Swapping residues in an antibody against ribosomal protein uL30

The target is large ribosomal subunit protein uL30 from Actinomycetes: MSQLKITQVRSTIGARWKQRESLRTLGLRRIRHSVIREDNPQTRGLIAVVSHLVEVAPADASSAGTGGSKK

The starting binder is an antibody Fv, made of heavy (HC) and light (LC) variable domains: VH: QVQLVQSGAEVKKPGSSVKVSCKASGGNFRIYNVHWVRQAPGQGLEWMGEIDPIFGTADYNQRFKGRVTITADESTSTAYMELSSLRSEDTAVYYCARGPTEEIPGLPGIWGQGTLVTVSS VL: DIVMTQTPLSLSVTPGQPASISCRSSQSLLYSDGSNSLHWYLQKPGQSPQLLIYEASNRLSGVPDRFSGSGSGTDFTLKISRVEAEDVGVYYCMQEGDYQFTFGQGTKLEIK

Computed backbone of the complex, before any changes:
């Protein structure tokens, strides 16, 4: 079972209610807040709504080739 | 069971730099932020900064004005804190701490034993 | 900068009696999901700090249930229902905000 680390990197100022609701459902409260979630279609759907507000990487190093990074 | 083991005590001259290491054993190093917190003799706790190993991003307490650099090496499960331009006021015990659980991976929860850095001429 | 103020700075308690420590922040720590970014730590004599309570009221696994946290916004309280000898040390509240973590100045708890 693979997991994702999801970190909010932009504020919700100006975000639409659907984007705010997706962040809340993911458990993200503020910039720099991180959660660990299972990699499944539901989680991926939530991430897609807020893809510009978050960074996502595999929690397991063996899957790290697809992880997001700064720069 | 997770342990954070820090490098040993150091005595430094004013104007020099110190680099303290923090090696994690057990657990998944990459998902937990590592914080650095110092405590001067008889004083309270002062947050210095943190690093997110997965994304390579560090954040710093602005009171240090760019004197602090925090890095992490995933291959060795080790975080580092370097403090430059040392002053006598930098004499303190320096702690590393990582997130205590996957539920709160960014909170300082599991702490190293501390590293005494003494700055004297 | 958010300022964290603890009261009292020192507390002497007879074993078996309750203790109460207050923490006040200069800005609200309440987020839109109803959670508060306020945490409590204990540093026992000669030891590293340890996390007791996270997000105002959640006890970390392994922390005795005589410890409880409450409060919201700017005013928070840590309570110990019956103080034991092992509870001596310095208690810190700590806030986490955007890129900043700030500790209160600490409250020393002693047994008398």
């Amino acid at each position: 079972m693979s997991q994702l680390k999801i970190t909010q990197v932009r504020s919700t100022i100006g975000a639409r209610w659907k984007q705010r609701e997706s962040l809340r459902t993911l458990g993200l409260r503020r910039i720099r807040h991180s959660v660990i979630r299972e990699d499944n279609p539901q989680t991926r759907g939530l991430i897609a709504v807020v893809s510009h507000l978050v960074e996502v990487a595999p929690a397991d190093a063996s899957s790290a080739g697809t992880g997001g990074s700064k720069k | 069971q997770v342990q954070l083991v820090q490098s040993g005590a150091e005595v430094k001259k004013p104007g020099s730099s110190v680099k303290v290491s923090c090696k994690a054993s057990g657990g998944n190093f990459r998902i937990y932020n590592v914080h650095w917190v110092r405590q001067a003799p008889g004083q309270g706790l002062e947050w210095m900064g943190e690093i997110d190993p997965i994304f390579g991003t560090a954040d710093y307490n602005q009171r240090f004005k760019g004197r602090v650099t925090i890095t992490a090496d995933e291959s060795t499960s080790t975080a580092y804190m370097e403090l430059s331009s040392l002053r006598s006021e930098d004499t303190a015990v320096y702690y590393c701490a990582r997130g205590p659980t996957e539920e709160i991976p960014g909170l300082p929860g599991i702490w190293g034993q501390g590293t005494l850095v003494t700055v004297s001429s | 900068d958010i300022v964290m103020t603890q009261t009292p700075l020192s507390l002497s308690v007879t074993p078996g009696q309750p203790a109460s420590i207050s923490c006040r922040s200069s800005q609200s720590l309440l987020y839109s999901d109803g959670s508060n970014s306020l945490h409590w730590y204990l540093q026992k004599p000669g030891q590293s700090p340890q996390l007791l309570i996270y997000e105002a009221s959640n006890r970390l696994s392994g922390v005795p249930d005589r410890f409880s946290g409450s409060g919201s916004g700017t005013d928070f309280t840590l309570k110990i229902s019956r103080v034991e000898a092992e509870d001596v040390g310095v208690y810190y509240c700590m806030q986490e905000g955007d890129y900043q973590f700030t500790f209160g100045q600490g409250t020393k708890l002693e047994i008398k």

Numbering runs sequentially along each chain, not by an antibody scheme. Binder residues carry HC or LC, and residues without a chain label belong to the target.

The site has two adjoining parts. The heavy chain covers a strand surface that includes K5, S34, I36, E55 and A57, plus the loop at A59. The light chain faces a positively charged stretch around R29, R30 and R32. All structures and binding changes here are computed from modelled interfaces, not measured. Each mutant is built on the best design so far, called the template, and compared with it.

The first swap is LC E55->Q, at a CDR-L2 glutamate that forms a salt bridge with target R29. Predicted binding is reduced, and the mutant cannot be placed reliably on the target. Glutamine has nearly the shape of glutamate but no charge, so the attraction to R29 is probably what matters.

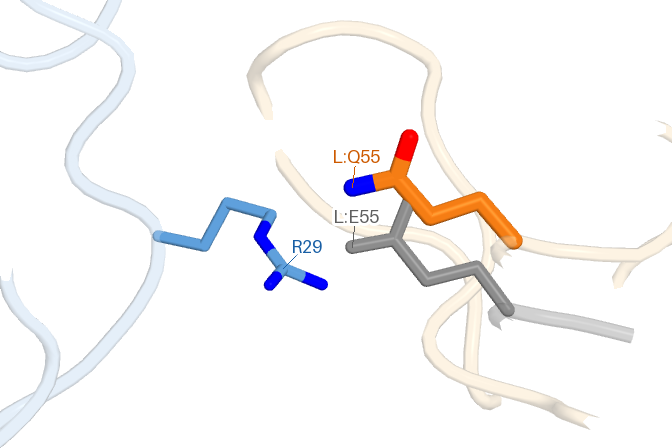
LC E55->Q beside target R29, with the old side chain in gray, the new one in orange and the target in blue. Only one of the repeated predictions is pictured each time, with dashes for its possible hydrogen bonds; the discussion ignores those that don't recur across predictions.

LC Y99->D replaces a CDR-L3 tyrosine that rests against target I31 and R32. The swap is predicted to be neutral, and the template stays. The aspartate forms a salt bridge with R30, while several heavy-chain contacts rearrange. The new charge pair may roughly repay the loss of the ring's packing.

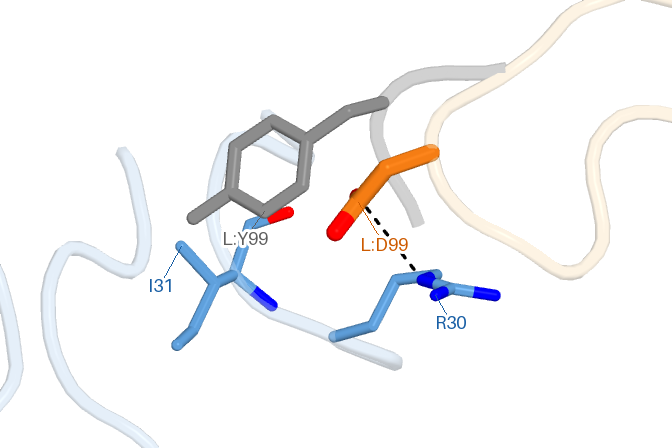
LC Y99->D near target R30 and I31, with the old binder laid onto the new pose.

Next come HC I31->V and HC E102->S. The isoleucine lies against target I36 and A59 and hydrogen bonds to K5 through its backbone, while the glutamate only grazes Q3 and I36. This mutant underperforms in silico and yields no dependable pose. Valine may be too short to fill the same space, though either swap could be responsible.

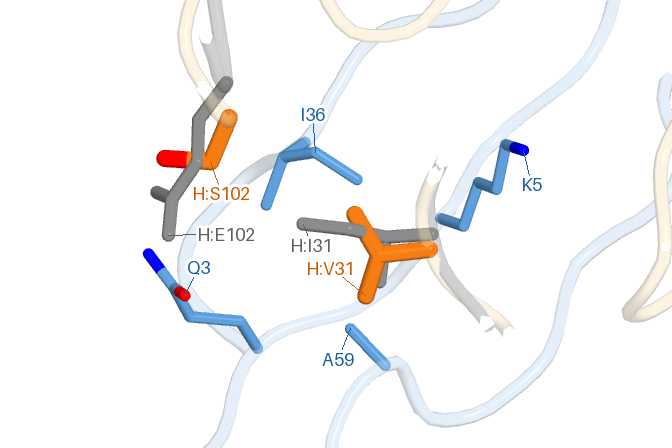
HC I31->V and HC E102->S with target Q3, K5, I36 and A59.

HC F55->R is paired with LC S32->Y. The CDR-H2 phenylalanine lies across target E55, V56 and A57, and the CDR-L1 serine has no consistent partner. The pair is predicted to be beneficial and becomes the template. The arginine forms a salt bridge with E55 and leans on T7. The tyrosine reaches R24 and R29 and hydrogen bonds to the L28 backbone. Both look chemically apt, since one answers an exposed acid and the other offers a flat ring to long arginine side chains, but their contributions cannot be separated.

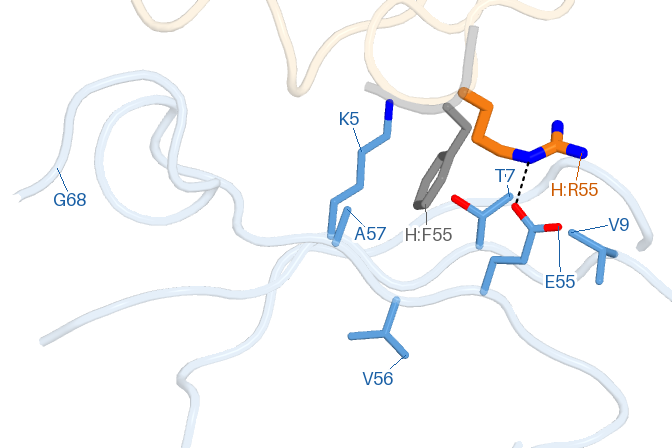
HC F55->R among target residues including T7, E55, V56 and A57.

HC R55->N and LC Y32->R revisit those positions, replacing the partner of target E55 and the ring against R24 and R29. Predicted binding is sharply reduced, with no trustworthy placement of the antibody. Asparagine cannot form the salt bridge, and a new arginine among target arginines is likely to be repelled.

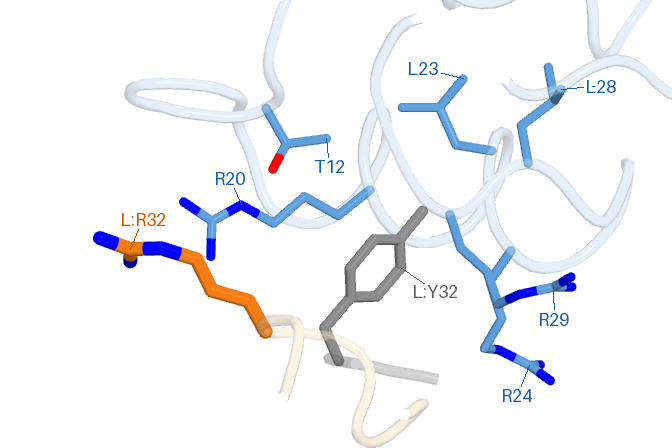
LC Y32->R with target residues including R20, R24, L28 and R29.

Another mutant combines HC I31->L, at the contact with target I36 and A59, and HC D52->S, at a CDR-H2 salt bridge to K5. It is far inferior by the score, and its pose is uncertain. Losing the charge opposite K5 is a plausible cause, and leucine's different branching may add to the cost.

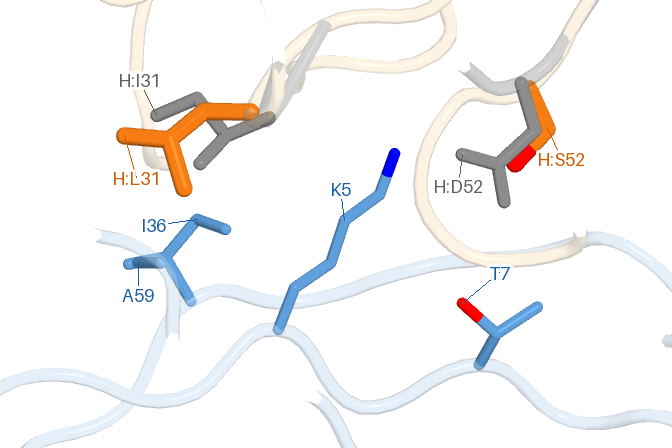
HC I31->L and HC D52->S near target K5, T7, I36 and A59, with the mutant laid onto the template's pose.

HC G106->N arrives with LC Y99->P. The CDR-H3 glycine makes no lasting contact, and in this template the tyrosine merely brushes target R32. The mutant outperforms the template in silico, so both swaps are kept. The asparagine settles against S34 and hydrogen bonds to its backbone. The proline's backbone bonds to R32, and LC Y31 picks up a hydrogen bond to R30. The gain may come from putting two underused positions to work, in unknown proportions.

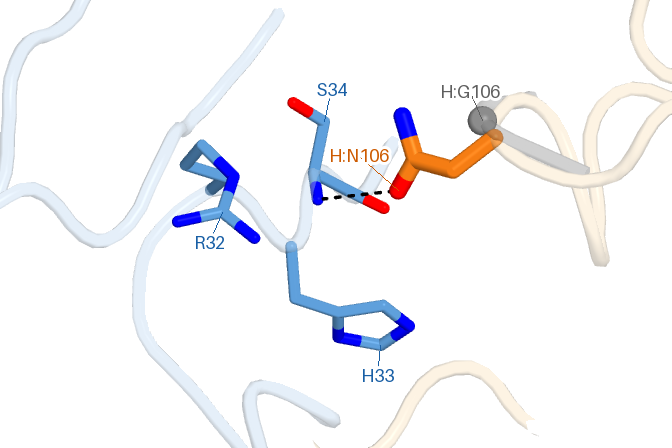
HC G106->N beside target R32, H33 and S34.

HC N106->F then exchanges that asparagine, with its bond to the S34 backbone, for an aromatic ring. Predicted binding is essentially unchanged, and the asparagine stays. The phenylalanine rests on target H33, and a few light-chain contacts shift. Ring packing seems able to stand in for the polar contact here.

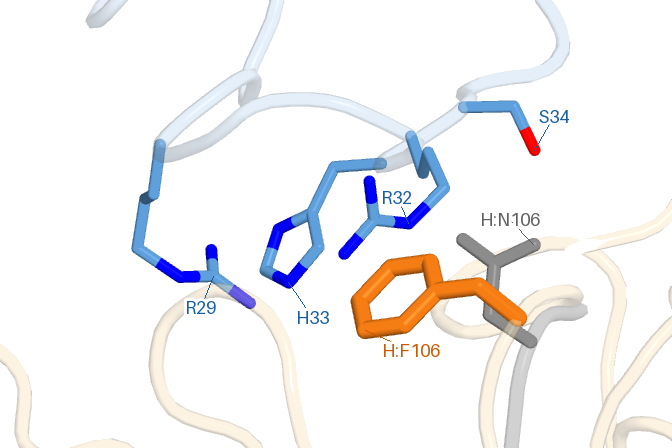
HC N106->F with target R29, R32, H33 and S34.

HC I31->Q and LC Y32->F alter the isoleucine on target I36 and A59 and the tyrosine that touches R24, R29 and the L28 backbone. Together they are predicted to be strongly deleterious. Glutamine retains the isoleucine's contacts, while phenylalanine keeps only R29. A polar amide may sit poorly against nonpolar I36 and A59, or the tyrosine's lost contacts may matter. This mutant alone cannot say which.

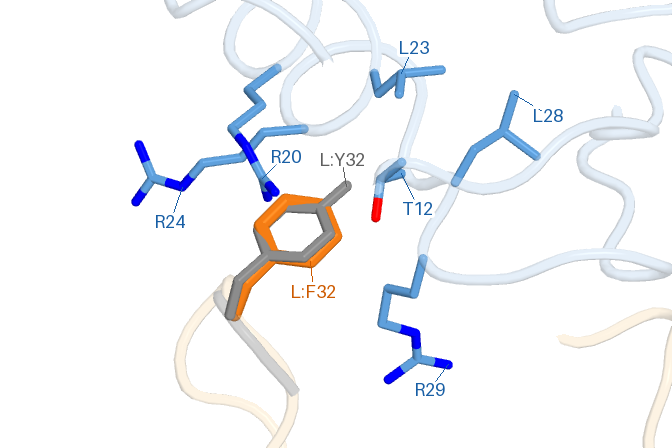
LC Y32->F with target residues including R24, L28 and R29.

On the same template, LC Y32->F is combined with LC D98->T. The tyrosine has the contacts just described, and the CDR-L3 aspartate only skims target R32. Predicted binding is improved, making this the new template. The phenylalanine lies against R20, R24 and R29, and the threonine finds no regular partner. Elsewhere, LC F101 gains contact with R30, while HC E50 loses a salt bridge to R32 and LC Y31 its hydrogen bond to R30. These mixed changes do not clearly explain the gain. Still, the tyrosine hydroxyl appears dispensable, which casts suspicion on HC I31->Q in the previous mutant.

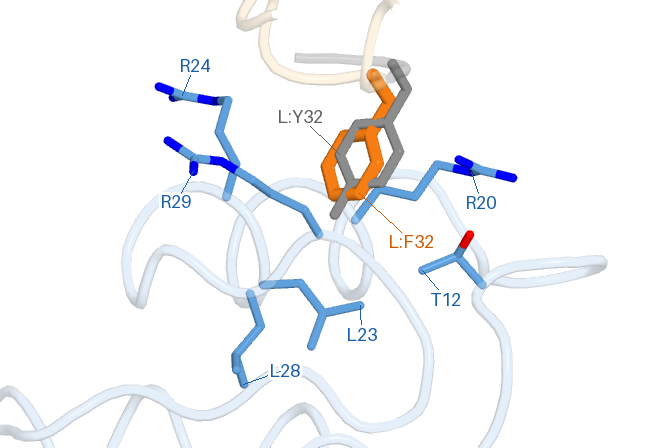
LC Y32->F among target residues including R20, R24 and R29.

HC R30->Y and LC E96->Y change both parts of the interface. The CDR-H1 arginine runs along target A59, D60 and A61, bonds to the P58 backbone and uses its own backbone to bond to K5. The CDR-L3 glutamate holds target R30 through a salt bridge, packing and a backbone hydrogen bond. The mutant underperforms badly in silico, and no clear binding arrangement emerges. Tyrosine probably cannot reproduce the polar interactions of one or both charged residues.

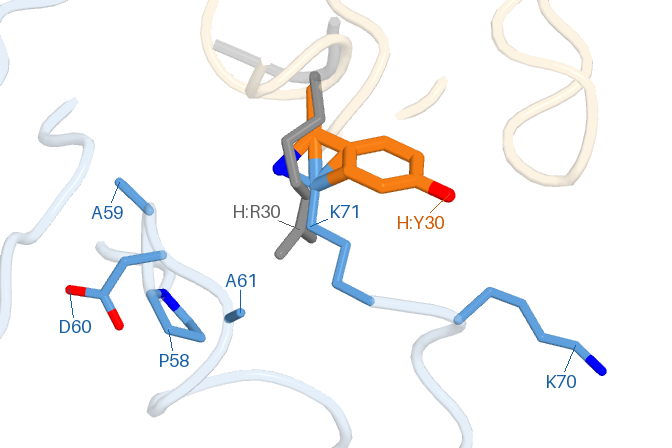
HC R30->Y near target residues including P58, A59, D60 and A61.

HC I31->W and HC I54->D replace two isoleucines, the first against target I36 and A59 and the second against K5 and A57. The combination is predicted to be highly damaging, and the pose is unresolved. Tryptophan may be too bulky for its space. Aspartate, despite the nearby lysine, gives up a nonpolar surface that probably suits A57.

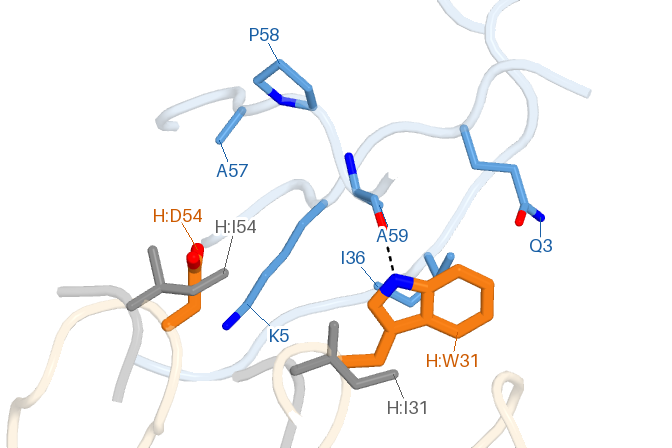
HC I31->W and HC I54->D with target residues including K5, I36, A57 and A59.

HC P105->V is a single swap at a CDR-H3 proline that now makes only glancing contact with target S34. It is superior by the score and joins the template. Valine fits against both S34 and I36. Meanwhile K5 gains a hydrogen bond from HC N33 and loses the one to the HC R30 backbone. The credit belongs to this swap, probably because a branched nonpolar side chain covers I36 better than the proline ring does.

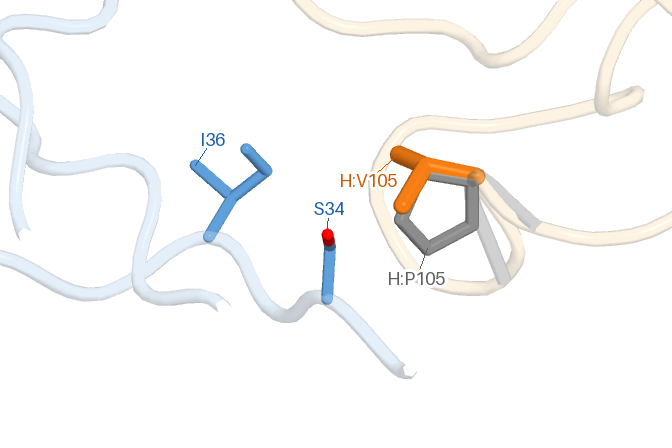
HC P105->V beside target S34 and I36.

HC R30->W is tried with LC F101->A. The arginine bonds to the P58 backbone and touches A59 and A61, and the phenylalanine leans on target R30. Predicted binding is reduced. Tryptophan keeps only A61, alanine makes no stable contact, and LC E96 no longer packs against R30. New light-chain hydrogen bonds to H33, which loses its bond to HC N106, apparently do not make up the difference.

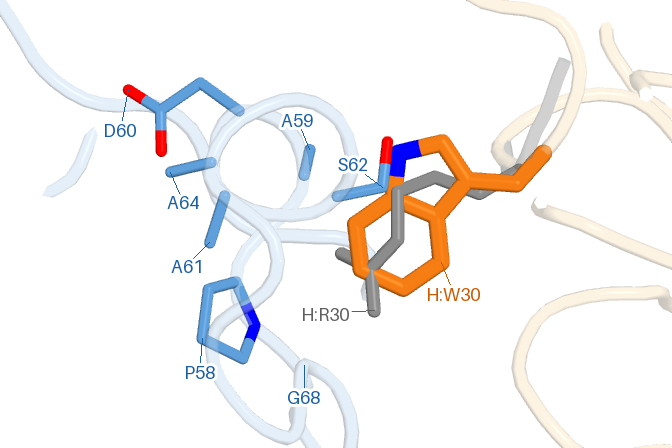
HC R30->W with target residues including P58, A59 and A61.

HC D52->H and LC E96->Y replace the acids that pair with target K5 and R30, respectively. This mutant is far inferior by the score and cannot be positioned with confidence. Neither new side chain is negative, so the loss of one or both salt bridges is the likely reason.

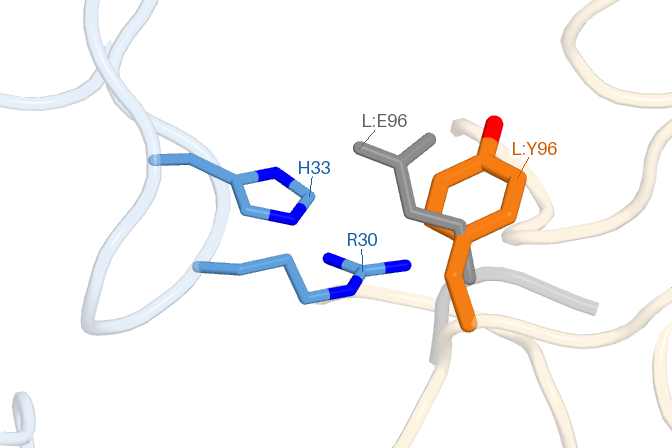
LC E96->Y beside target R30 and H33.

HC I31->D and HC V105->A involve two residues that share target I36, with the isoleucine also touching A59 and K5 and the valine touching S34. Predicted binding is greatly reduced, and the modelled pose is too uncertain to read. Putting a charge beside I36 while trimming its other partner plausibly undoes a small hydrophobic cluster.

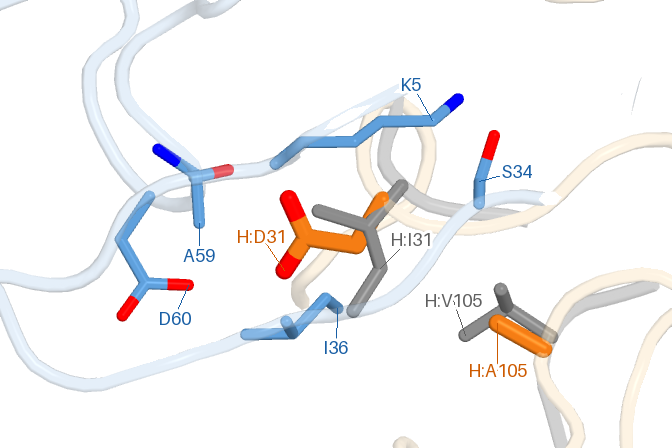
HC I31->D and HC V105->A with target K5, S34, I36, A59 and D60.

HC R55->K comes with LC E96->I. The arginine touches target T7 and pairs with E55, though it sits near the like-charged R32, and the glutamate pairs with R30. The swaps are predicted to be severely deleterious. The pose shifts, and contacts with K5, H33 and R30 fall away elsewhere in the binder. Lysine preserves the bridge to E55 but not the T7 contact, while isoleucine keeps only a backbone bond to R30. The missing acid therefore looks like the larger problem, although it is not tested alone.

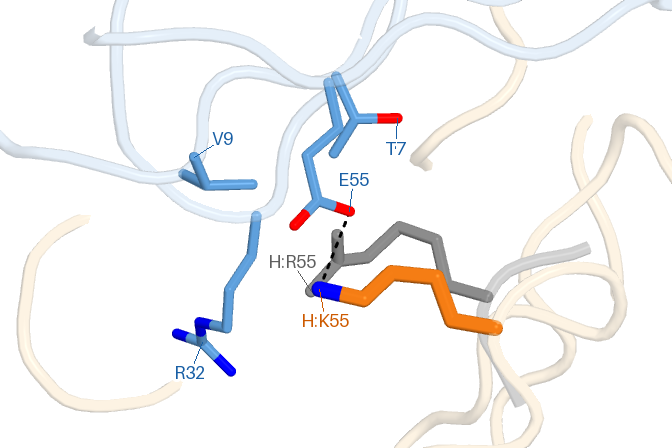
HC R55->K with target T7, V9, R32 and E55.

HC I31->P and LC F32->G replace the isoleucine on target I36 and A59 and the ring on R24 and R29. The mutant underperforms in silico, and the template stands. Proline retains I36 and the backbone bond to K5 but loses A59. Glycine makes no sustained contact, and LC F101 slips off R30. Thinner packing in both parts of the site is the probable cause.

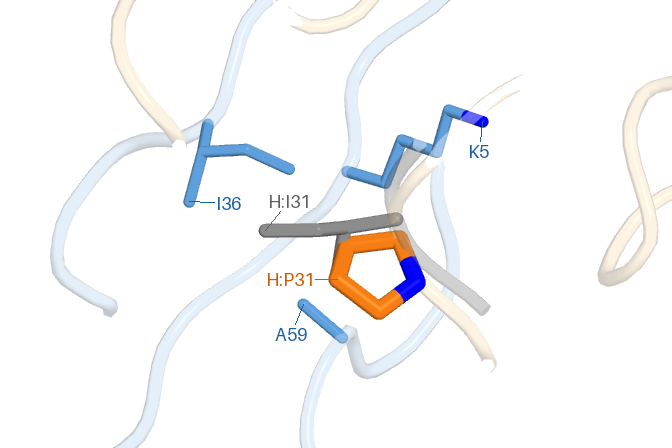
HC I31->P beside target K5, I36 and A59.

The best design overall is the template established by HC P105->V. It also carries HC F55->R, HC G106->N, LC S32->F (by way of tyrosine), LC D98->T and LC Y99->P. Its predicted binding is greatly improved over the start, with moderate confidence in the modelled interface.

Its sequence is: VH: QVQLVQSGAEVKKPGSSVKVSCKASGGNFRIYNVHWVRQAPGQGLEWMGEIDPIRGTADYNQRFKGRVTITADESTSTAYMELSSLRSEDTAVYYCARGPTEEIVNLPGIWGQGTLVTVSS VL: DIVMTQTPLSLSVTPGQPASISCRSSQSLLYFDGSNSLHWYLQKPGQSPQLLIYEASNRLSGVPDRFSGSGSGTDFTLKISRVEAEDVGVYYCMQEGTPQFTFGQGTKLEIK

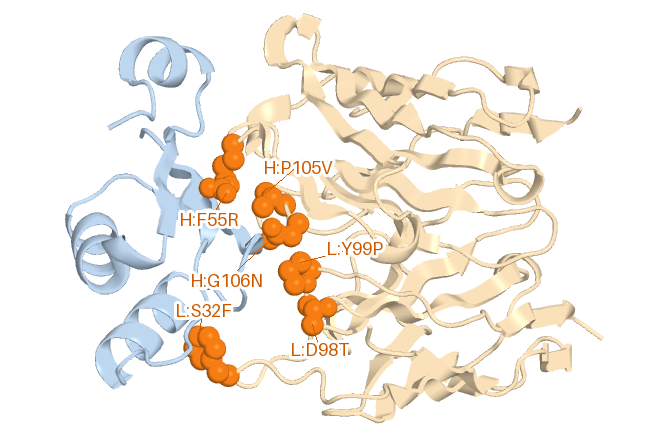
The whole final complex, with the target in pale blue, the binder in pale orange and the side chains that differ from the start as orange spheres.

Against this target, the predictions favor a binder that answers each exposed charge. That means acids at HC 52 for K5, HC 59 for R32, LC 33 and LC 55 for R29, and LC 96 for R30, along with an arginine at HC 55 for target E55. Of these, only LC 55 is tested alone, but every mutant that replaces HC D52 or LC E96 is far inferior by the score. Acids away from these pairings seem to matter less: LC D98 can go, and adding one at LC 99 is predicted to be neutral.

Around the charge pairs, the predictions favor close packing. Isoleucines at HC 31 and HC 54 and a valine at HC 105 cover I36, A57 and A59, while aromatic rings at LC 32 and LC 101 lie against target arginines. An arginine at HC 30 reaches the P58 backbone, and HC 106 accepts either asparagine or phenylalanine beside H33 and S34. The changes they disfavor, mostly on the evidence of paired swaps, are neutralizing the acids that form salt bridges, placing a positive charge near R24 and R29, putting an aromatic ring at HC 30, stripping away the packing side chains, and replacing HC I31, where every mutant tried underperforms in silico.